The site on this target, a putative transcriptional regulator from Gammaproteobacteria, posed a problem of mixed chemistry. Its largely helical surface placed leucine, valine, alanine and tyrosine among acidic and basic side chains, so a binder had to cover nonpolar groups while accommodating charges of both signs. All structures and outcomes described here were computed by a model, and none was tested experimentally.

Target sequence: MIPKRLKEARLHAKLTQEKLGVLAGLEEATAYSRLSHYENGTHKPTFELVCEFARVLDVPECYFYIVDDQFAQDVLELFRRKKIG

Starting antibody Fv: VH: EVQLVESGGDLVKPGGSLKLSCAASGFTVSIEWMSWVRQTPDKRLEWVATIHRTSKIEYYPDTVKGRFTISRDNAKNTLYLQMSSLKSEDTAMYYCTRDYEIRPLGPLFIDYWGQGTSVTVSS VL: NIMMTQSPSSLAVSAGEKVTMNCKSSQSQFYEAYKKDSLAWYQQKPGQSPKLLIYWASKRYSGVPDRFTGSGSGTDFTLTISSVQTEDLAVYYCHQDGYYTIYTFGGGTKLEIK

Structure prediction before any mutation:
Amino acid sequence: MIPKRLKEARLHAKLTQEKLGVLAGLEEATAYSRLSHYENGTHKPTFELVCEFARVLDVPECYFYIVDDQFAQDVLELFRRKKIG
Amino acid sequence: EVQLVESGGDLVKPGGSLKLSCAASGFTVSIEWMSWVRQTPDKRLEWVATIHRTSKIEYYPDTVKGRFTISRDNAKNTLYLQMSSLKSEDTAMYYCTRDYEIRPLGPLFIDYWGQGTSVTVSS
Amino acid sequence: NIMMTQSPSSLAVSAGEKVTMNCKSSQSQFYEAYKKDSLAWYQQKPGQSPKLLIYWASKRYSGVPDRFTGSGSGTDFTLTISSVQTEDLAVYYCHQDGYYTIYTFGGGTKLEIK
């Protein structure tokens, strides 16, 4: 999972790290610290948790794994045209 | 063509409740960012609620959090604002808006405003 | 909290004159992914709802005349009307949306035609 993809999608959804974590099914007591670690790259979420982030943030799961910025953007454009939401 | 038609504005007493409706046509409310924006008597614009384009995420400023609820009925293509514990400072013209996201994960801007519905809160 | 400050609060000009109004935000609203600022301008004519004029700080919305020009970057933005027409009588609002912020409007600039 690429930390900047998670951070950008979260900020666009106008969510705090704590609120994203709770919406994705994390315990309220640990949501902030876990999201902080995922976004700064010190810990990696499970694939199952990434799928919950994708659902909450309205992006395809693969977006979080695409290194190339232009290709990540192209995938987002395709996702929106398919009306997957 | 895109249209937004608000209704339900009224004169209410402090502490009262009111539900505003926004009938949308020319687009589908279930896939768009939508908001309520109010204009106070001094002509200032204040954001009051937003609903995420596809998720069940609702956004409120502290001034209305806990008192106002934004919702939508996808079958009726209609956005709502449930207001409770109304105060005199809630007196305003209430606009329904469509918040357009020009590119995925880009900024939002308001491309359509309704005509507004007037809410007056006074004793 | 992001604050949006517009100046002047009002001005009056003759038709055909150039008008400049300013919008300052307390924080930058730059979208790195697009290399653009997220600033928008709205026009509200008397008795009407607001309408979008400018987005991305400088891009005219569909149907907006060439005399309207948005400029600026970072925290300082300008709306210029090169030759004011009588139908331009309105209140003009700046609006920002950014990665870290909830929607915020400026206080408005009222344009009157002498």

Numbering is sequential along each chain. Antibody residues are marked HC (heavy chain) or LC (light chain), and unmarked residues belong to the target. At the start, CDR-H3 lay against His12, Leu76 and their neighbours, CDR-H2 met Asp58, CDR-L1 reached Gln73, and CDR-L3 touched Leu11 and Lys14. Each step was made on the running best and compared with it.

The first step was HC Arg103Lys/Leu105Ala, in CDR-H3. The arginine had formed a salt bridge with Glu77, and the leucine had rested against Ala9, His12, Val59, Tyr63 and Leu76. The variant was far less likely to bind, by the model, and was dropped. It could not be placed reliably on the target. Lysine kept the charge whereas alanine gave up most of a nonpolar side chain, making the leucine the likelier loss, though the two were not separated.

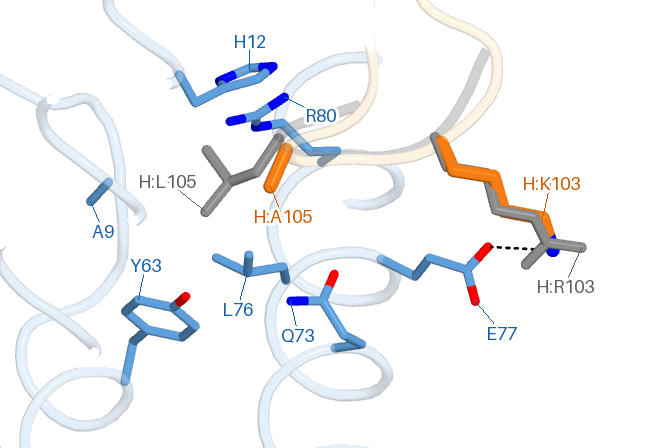
HC Arg103Lys/Leu105Ala near Ala9, His12, Tyr63, Leu76 and Glu77, with old side chains in gray, new ones in orange and target residues in blue. Only one of the repeated predictions is pictured each time, with dashes for its possible hydrogen bonds; some don't hold up in repeat predictions, and the text doesn't count them.

HC Glu101Arg came next, with LC Tyr103Phe. The CDR-H3 glutamate had hydrogen-bonded to His12 and paired with Arg80, while the CDR-L3 tyrosine had only grazed Lys14. Predicted affinity decreased, and neither substitution was kept. HC Arg101 made hydrogen bonds involving backbone atoms with His12 and Arg80, but the salt bridge was gone, and LC Phe103 had no lasting contact. Replacing the counter-charge of Arg80 with another cation plausibly did the harm.

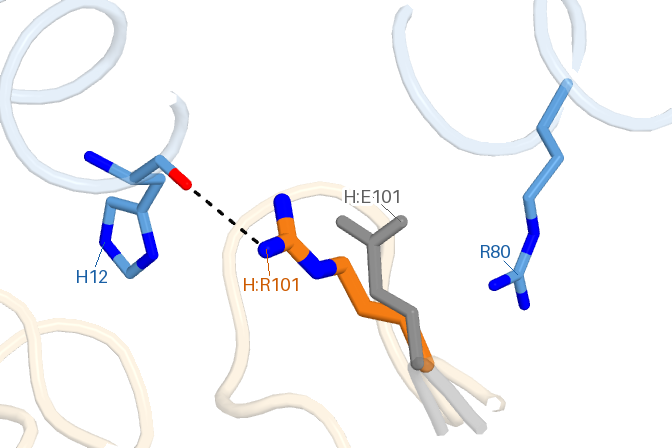
HC Glu101Arg with His12 and Arg80.

HC Ile102Glu/LC Ser38Gly altered positions in CDR-H3 and CDR-L1 that had no persistent contact with the target. The design ranked about level with the running best and was not adopted. Neither new residue engaged the target, which probably explained why an added charge mattered so little.

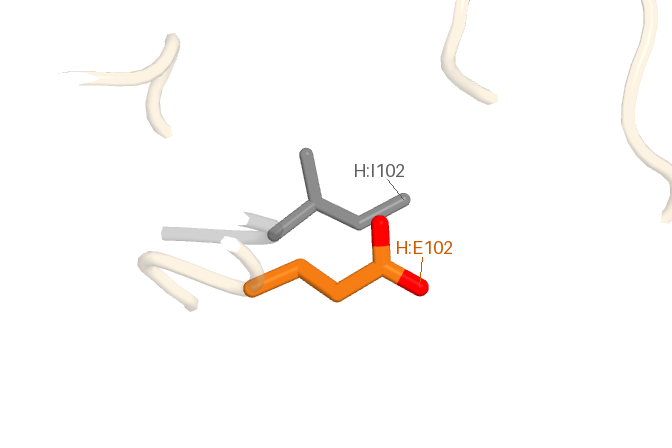
HC Ile102Glu, with no target residue close enough to be drawn.

LC Gln29Leu/Ala33Phe changed two CDR-L1 residues that likewise lacked a stable contact. This pair was expected to enhance affinity and became the running best. LC Phe33 lay against Glu8, Gln73 and Leu76 and made a backbone hydrogen bond to Gln73, while LC Leu29 stayed clear of the target. A hydrogen bond from HC Ser55 to the Val56 backbone disappeared. The ring may have helped by covering surface that alanine could not reach, but it was never added alone.

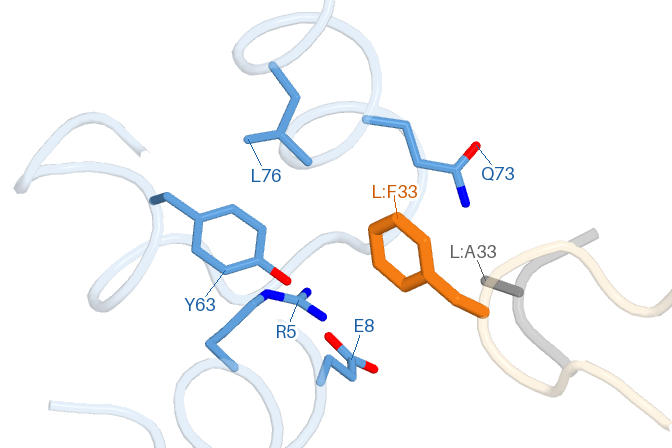
LC Ala33Phe with Glu8, Gln73 and Leu76.

HC Pro104Ala replaced the CDR-H3 proline that had sat against Leu76, Glu77 and Arg80. The result was inferior by the score and was discarded. Alanine still touched Leu76 and Glu77 and gained a backbone hydrogen bond to the latter, but no longer packed against Arg80. Proline probably contributed both its ring surface and a backbone restraint that shaped the loop.

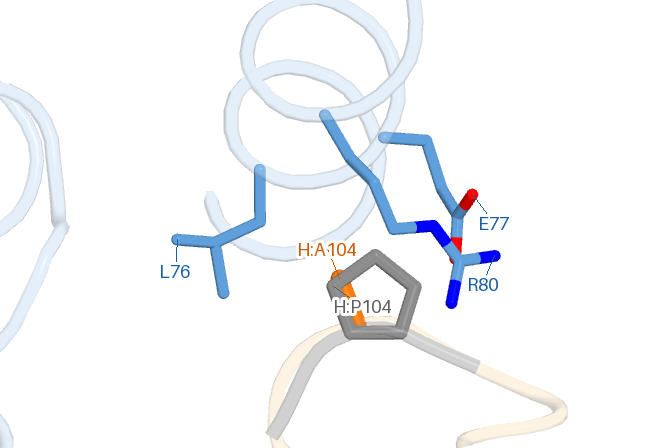
HC Pro104Ala with Leu76, Glu77 and Arg80.

In CDR-L3, LC Ile102Leu exchanged a residue with no consistent target contact for its isomer. Predicted affinity was essentially unchanged, so isoleucine stayed. The leucine did reach Lys14, but contact with a long, flexible side chain apparently added little.

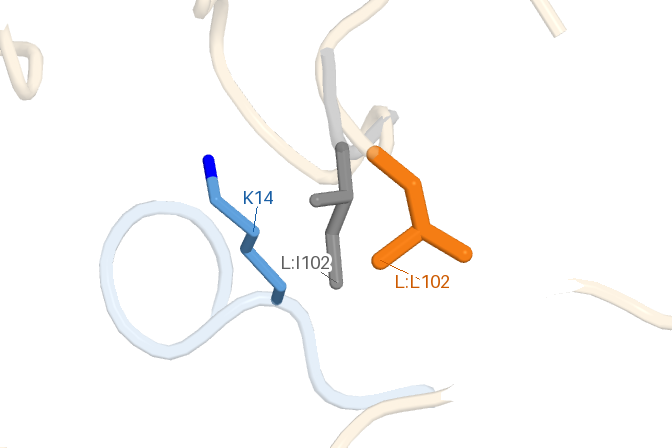
LC Ile102Leu with Lys14.

HC Glu101Tyr/LC Gly98Tyr introduced two aromatic rings. In the running best, the glutamate had bonded to His12 and Arg80, and the CDR-L3 glycine had just brushed Lys14. The variant ranked lower and was set aside. HC Tyr101 lay against Arg80 and made a backbone hydrogen bond to it, while LC Tyr98 remained marginal and HC Arg53 lost its packing on Arg80. Both replacements of HC Glu101 had removed the salt bridge, suggesting that Arg80 preferred an acidic partner, although each came with an LC substitution.

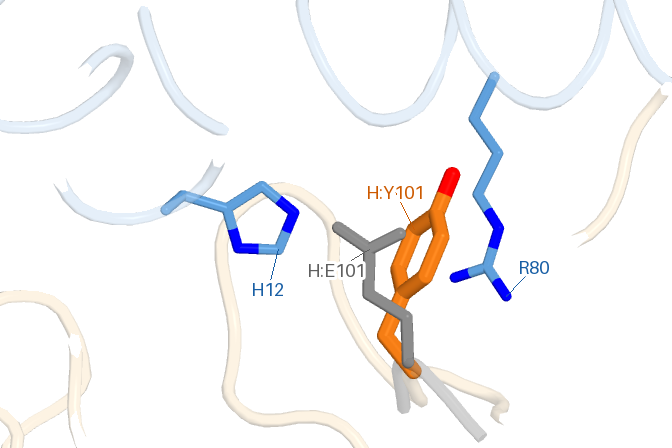
HC Glu101Tyr with His12 and Arg80.

HC Thr54Tyr enlarged a CDR-H2 residue that had hydrogen-bonded to Asp58. By the model, the design was about as likely to bind as before, and it was not retained. Tyrosine gave up the hydrogen bond and leaned on Asp58 and Lys83, so added surface may have offset the lost polar contact.

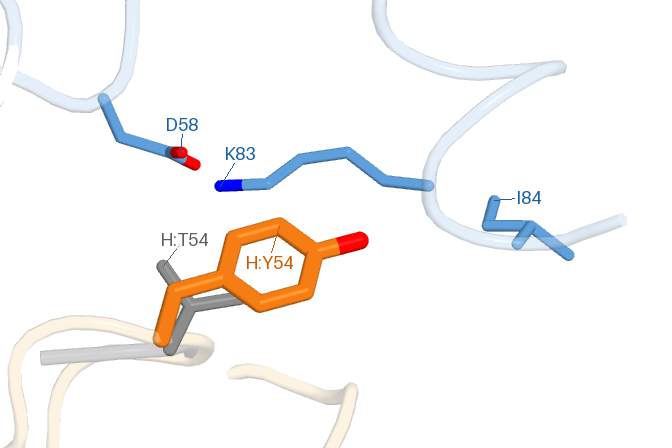
HC Thr54Tyr with Asp58, Lys83 and Ile84.

LC Phe33Leu/Tyr34Ile made two CDR-L1 aromatics aliphatic. The phenylalanine had covered Glu8, Gln73 and Leu76, and the tyrosine had touched Gln73. The ranking hardly moved, and both rings were kept. LC Leu33 only skimmed Glu8 and Tyr63, and LC Ile34 had no stable contact. The contacts did not explain this tolerance, which cautioned against crediting the earlier gain to the phenylalanine ring alone.

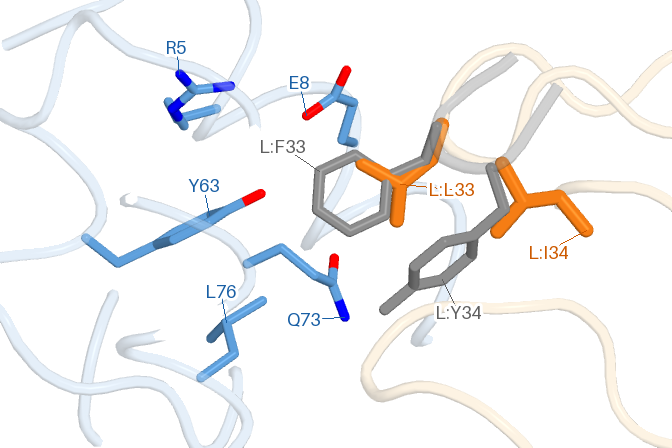
LC Phe33Leu/Tyr34Ile with Glu8, Tyr63, Gln73 and Leu76.

HC Gly106Ser added a small side chain in CDR-H3, where glycine had made a backbone hydrogen bond to His12. Predicted affinity increased, and this design became the running best. Serine kept the same bond, and HC Ser55 regained its bond to Val56, although a few packing contacts lapsed elsewhere. With no new contact at the site itself, one possible reason was that serine, being less flexible than glycine, steadied the loop.

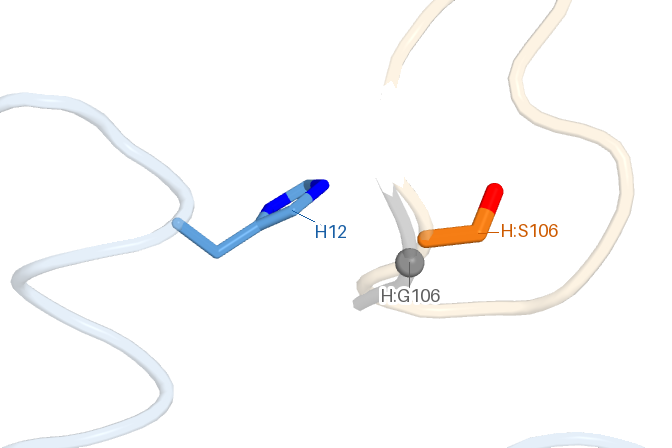
HC Gly106Ser with His12.

HC Thr54Asn returned to the threonine that had packed against Asp58 and hydrogen-bonded to it. The two designs were comparable by the score, leaving the running best unchanged. Asparagine reproduced both interactions, as might be expected of another small hydrogen-bond donor, while the HC Ser55 bond to Val56 was lost.

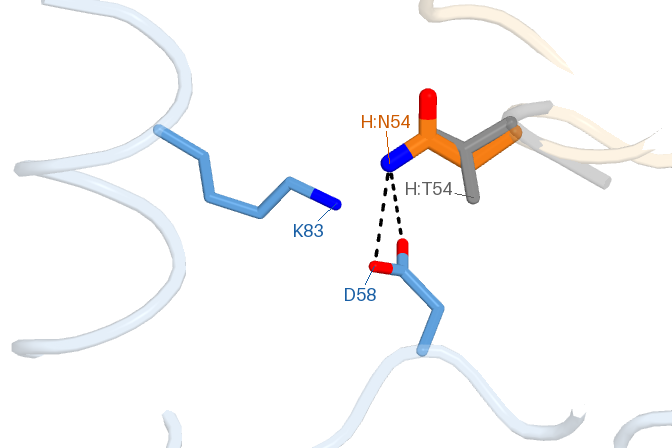
HC Thr54Asn with Asp58 and Lys83.

HC Trp33Arg/LC Tyr99His changed a CDR-H1 residue resting on His12 and a CDR-L3 residue resting on Leu11. Little effect on affinity was expected, and the pair was not carried forward. The histidine still covered Leu11, but the arginine sat near the like charge of Lys14, and HC Thr54 let go of Asp58. New contacts from HC Arg103 to Gln73, HC Leu105 to Val59 and HC Leu108 to His12 may have compensated.

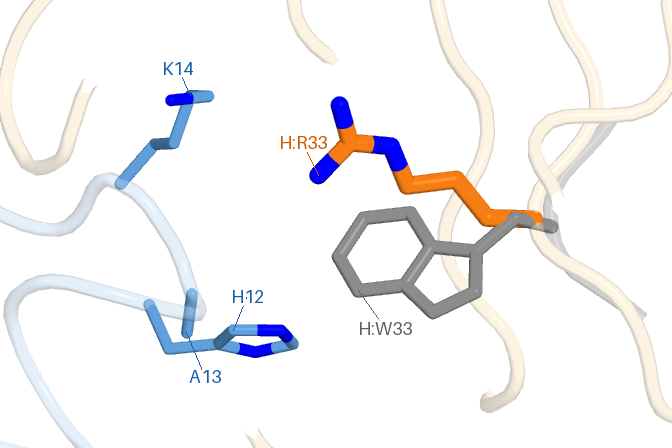
HC Trp33Arg with His12, Ala13 and Lys14.

The next step was HC Leu105Gly/LC Ile102Thr. The leucine had contacted Ala9, His12, Tyr63 and Leu76, and in this running best the isoleucine had touched Lys14. The pair was expected to reduce affinity and was rejected. HC Gly105 offered only a backbone hydrogen bond to His12, HC Ser106 lost its own, and LC Thr102 made no lasting contact. Vacating the largely nonpolar patch was the probable cause, though the LC substitution could have contributed.

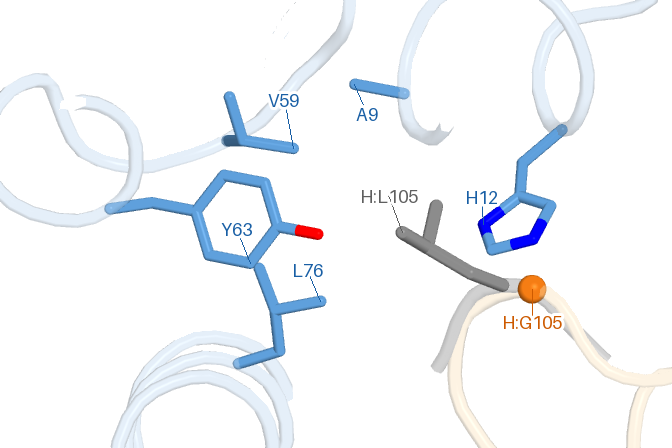
HC Leu105Gly with Ala9, His12, Val59, Tyr63 and Leu76.

HC Arg53Gly/Leu105Arg combined that CDR-H3 position with one in CDR-H2, where the arginine had formed a salt bridge with Asp58 and lain against Arg80 despite their like charges. The variant ranked far lower and was abandoned. The model found no trustworthy binding arrangement. Losing the salt bridge and forcing a charge onto the nonpolar patch could each have been damaging, and their shares remained unknown.

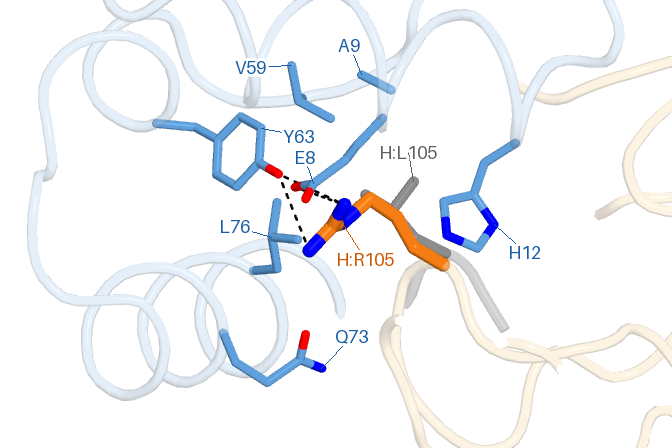
HC Leu105Arg with Ala9, His12, Val59, Tyr63 and Leu76.

HC Thr54Asn was then combined with HC Ile110Leu. The threonine had bonded to Asp58, while the CDR-H3 isoleucine had no regular contact with the target. The combination was superior by the score and took over as the running best. HC Asn54 kept the hydrogen bond, and HC Leu110 stayed off the target. Elsewhere, HC Trp33 gained Ala13 and Lys14, and HC Arg103 bonded to Gln73. Since HC Thr54Asn alone had been neutral, the gain pointed to HC Leu110, by itself or with the asparagine, perhaps through a change in how the loop was seated.

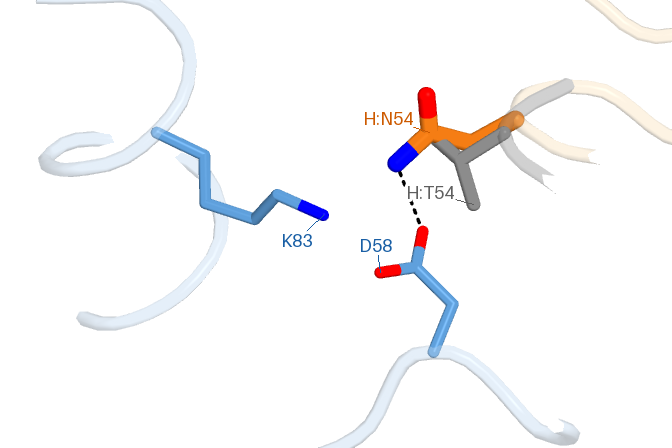
HC Thr54Asn with Asp58 and Lys83.

HC Asn54Arg placed a long cation where asparagine had hydrogen-bonded to Asp58. The design was less likely to bind, by the model, and asparagine was retained. Arginine formed a salt bridge with Asp58 but also pressed against Lys83, and LC Phe33 lost contacts with Asp69 and Ala72. Bulky, uncharged tyrosine had been tolerated here, so repulsion from Lys83 seemed a better explanation than size.

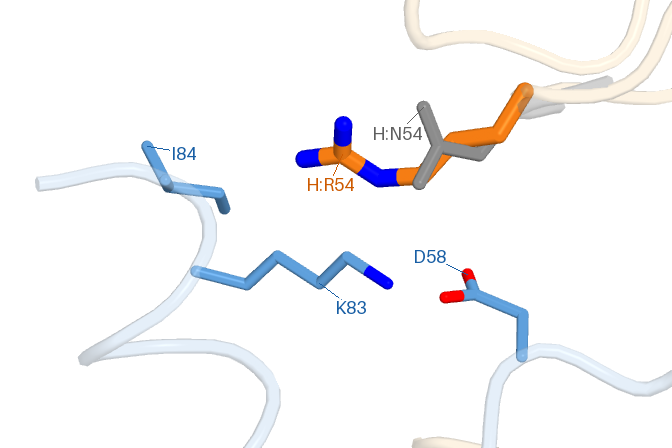
HC Asn54Arg with Asp58, Lys83 and Ile84.

The best design overall carried HC Thr54Asn/Gly106Ser/Ile110Leu and LC Gln29Leu/Ala33Phe. It ranked far higher than the starting antibody, and its interface was predicted with confidence.

Final sequence: VH: EVQLVESGGDLVKPGGSLKLSCAASGFTVSIEWMSWVRQTPDKRLEWVATIHRNSKIEYYPDTVKGRFTISRDNAKNTLYLQMSSLKSEDTAMYYCTRDYEIRPLSPLFLDYWGQGTSVTVSS VL: NIMMTQSPSSLAVSAGEKVTMNCKSSQSLFYEFYKKDSLAWYQQKPGQSPKLLIYWASKRYSGVPDRFTGSGSGTDFTLTISSVQTEDLAVYYCHQDGYYTIYTFGGGTKLEIK

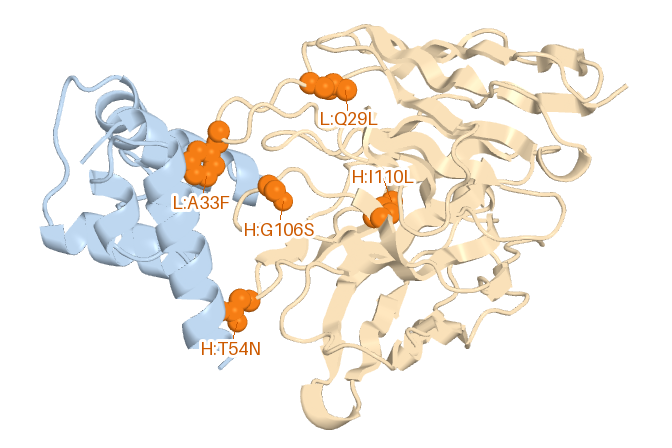
The whole final complex, with the target in pale blue, the binder in pale orange and side chains that differ from the start as orange spheres.

The predictions favored an interface centred on CDR-H3, with nonpolar HC Leu105 against Ala9, His12, Val59, Tyr63 and Leu76, HC Pro104 beside it, and serine rather than glycine at HC 106. Around this core, the preferred designs kept matched charges, pairing HC Glu101 with Arg80, HC Arg103 with Glu77 and HC Arg53 with Asp58, though none of these was varied alone. HC 54 accepted uncharged side chains of different sizes. Leucine at HC 110 and the LC Leu29/Phe33 pair accompanied predicted gains, although an aromatic at LC 33 did not appear essential. The changes to avoid, by the model, were shrinking or charging HC 105, exchanging HC Pro104 for alanine, removing the acid facing Arg80, and placing a positive charge at HC 54 beside Lys83.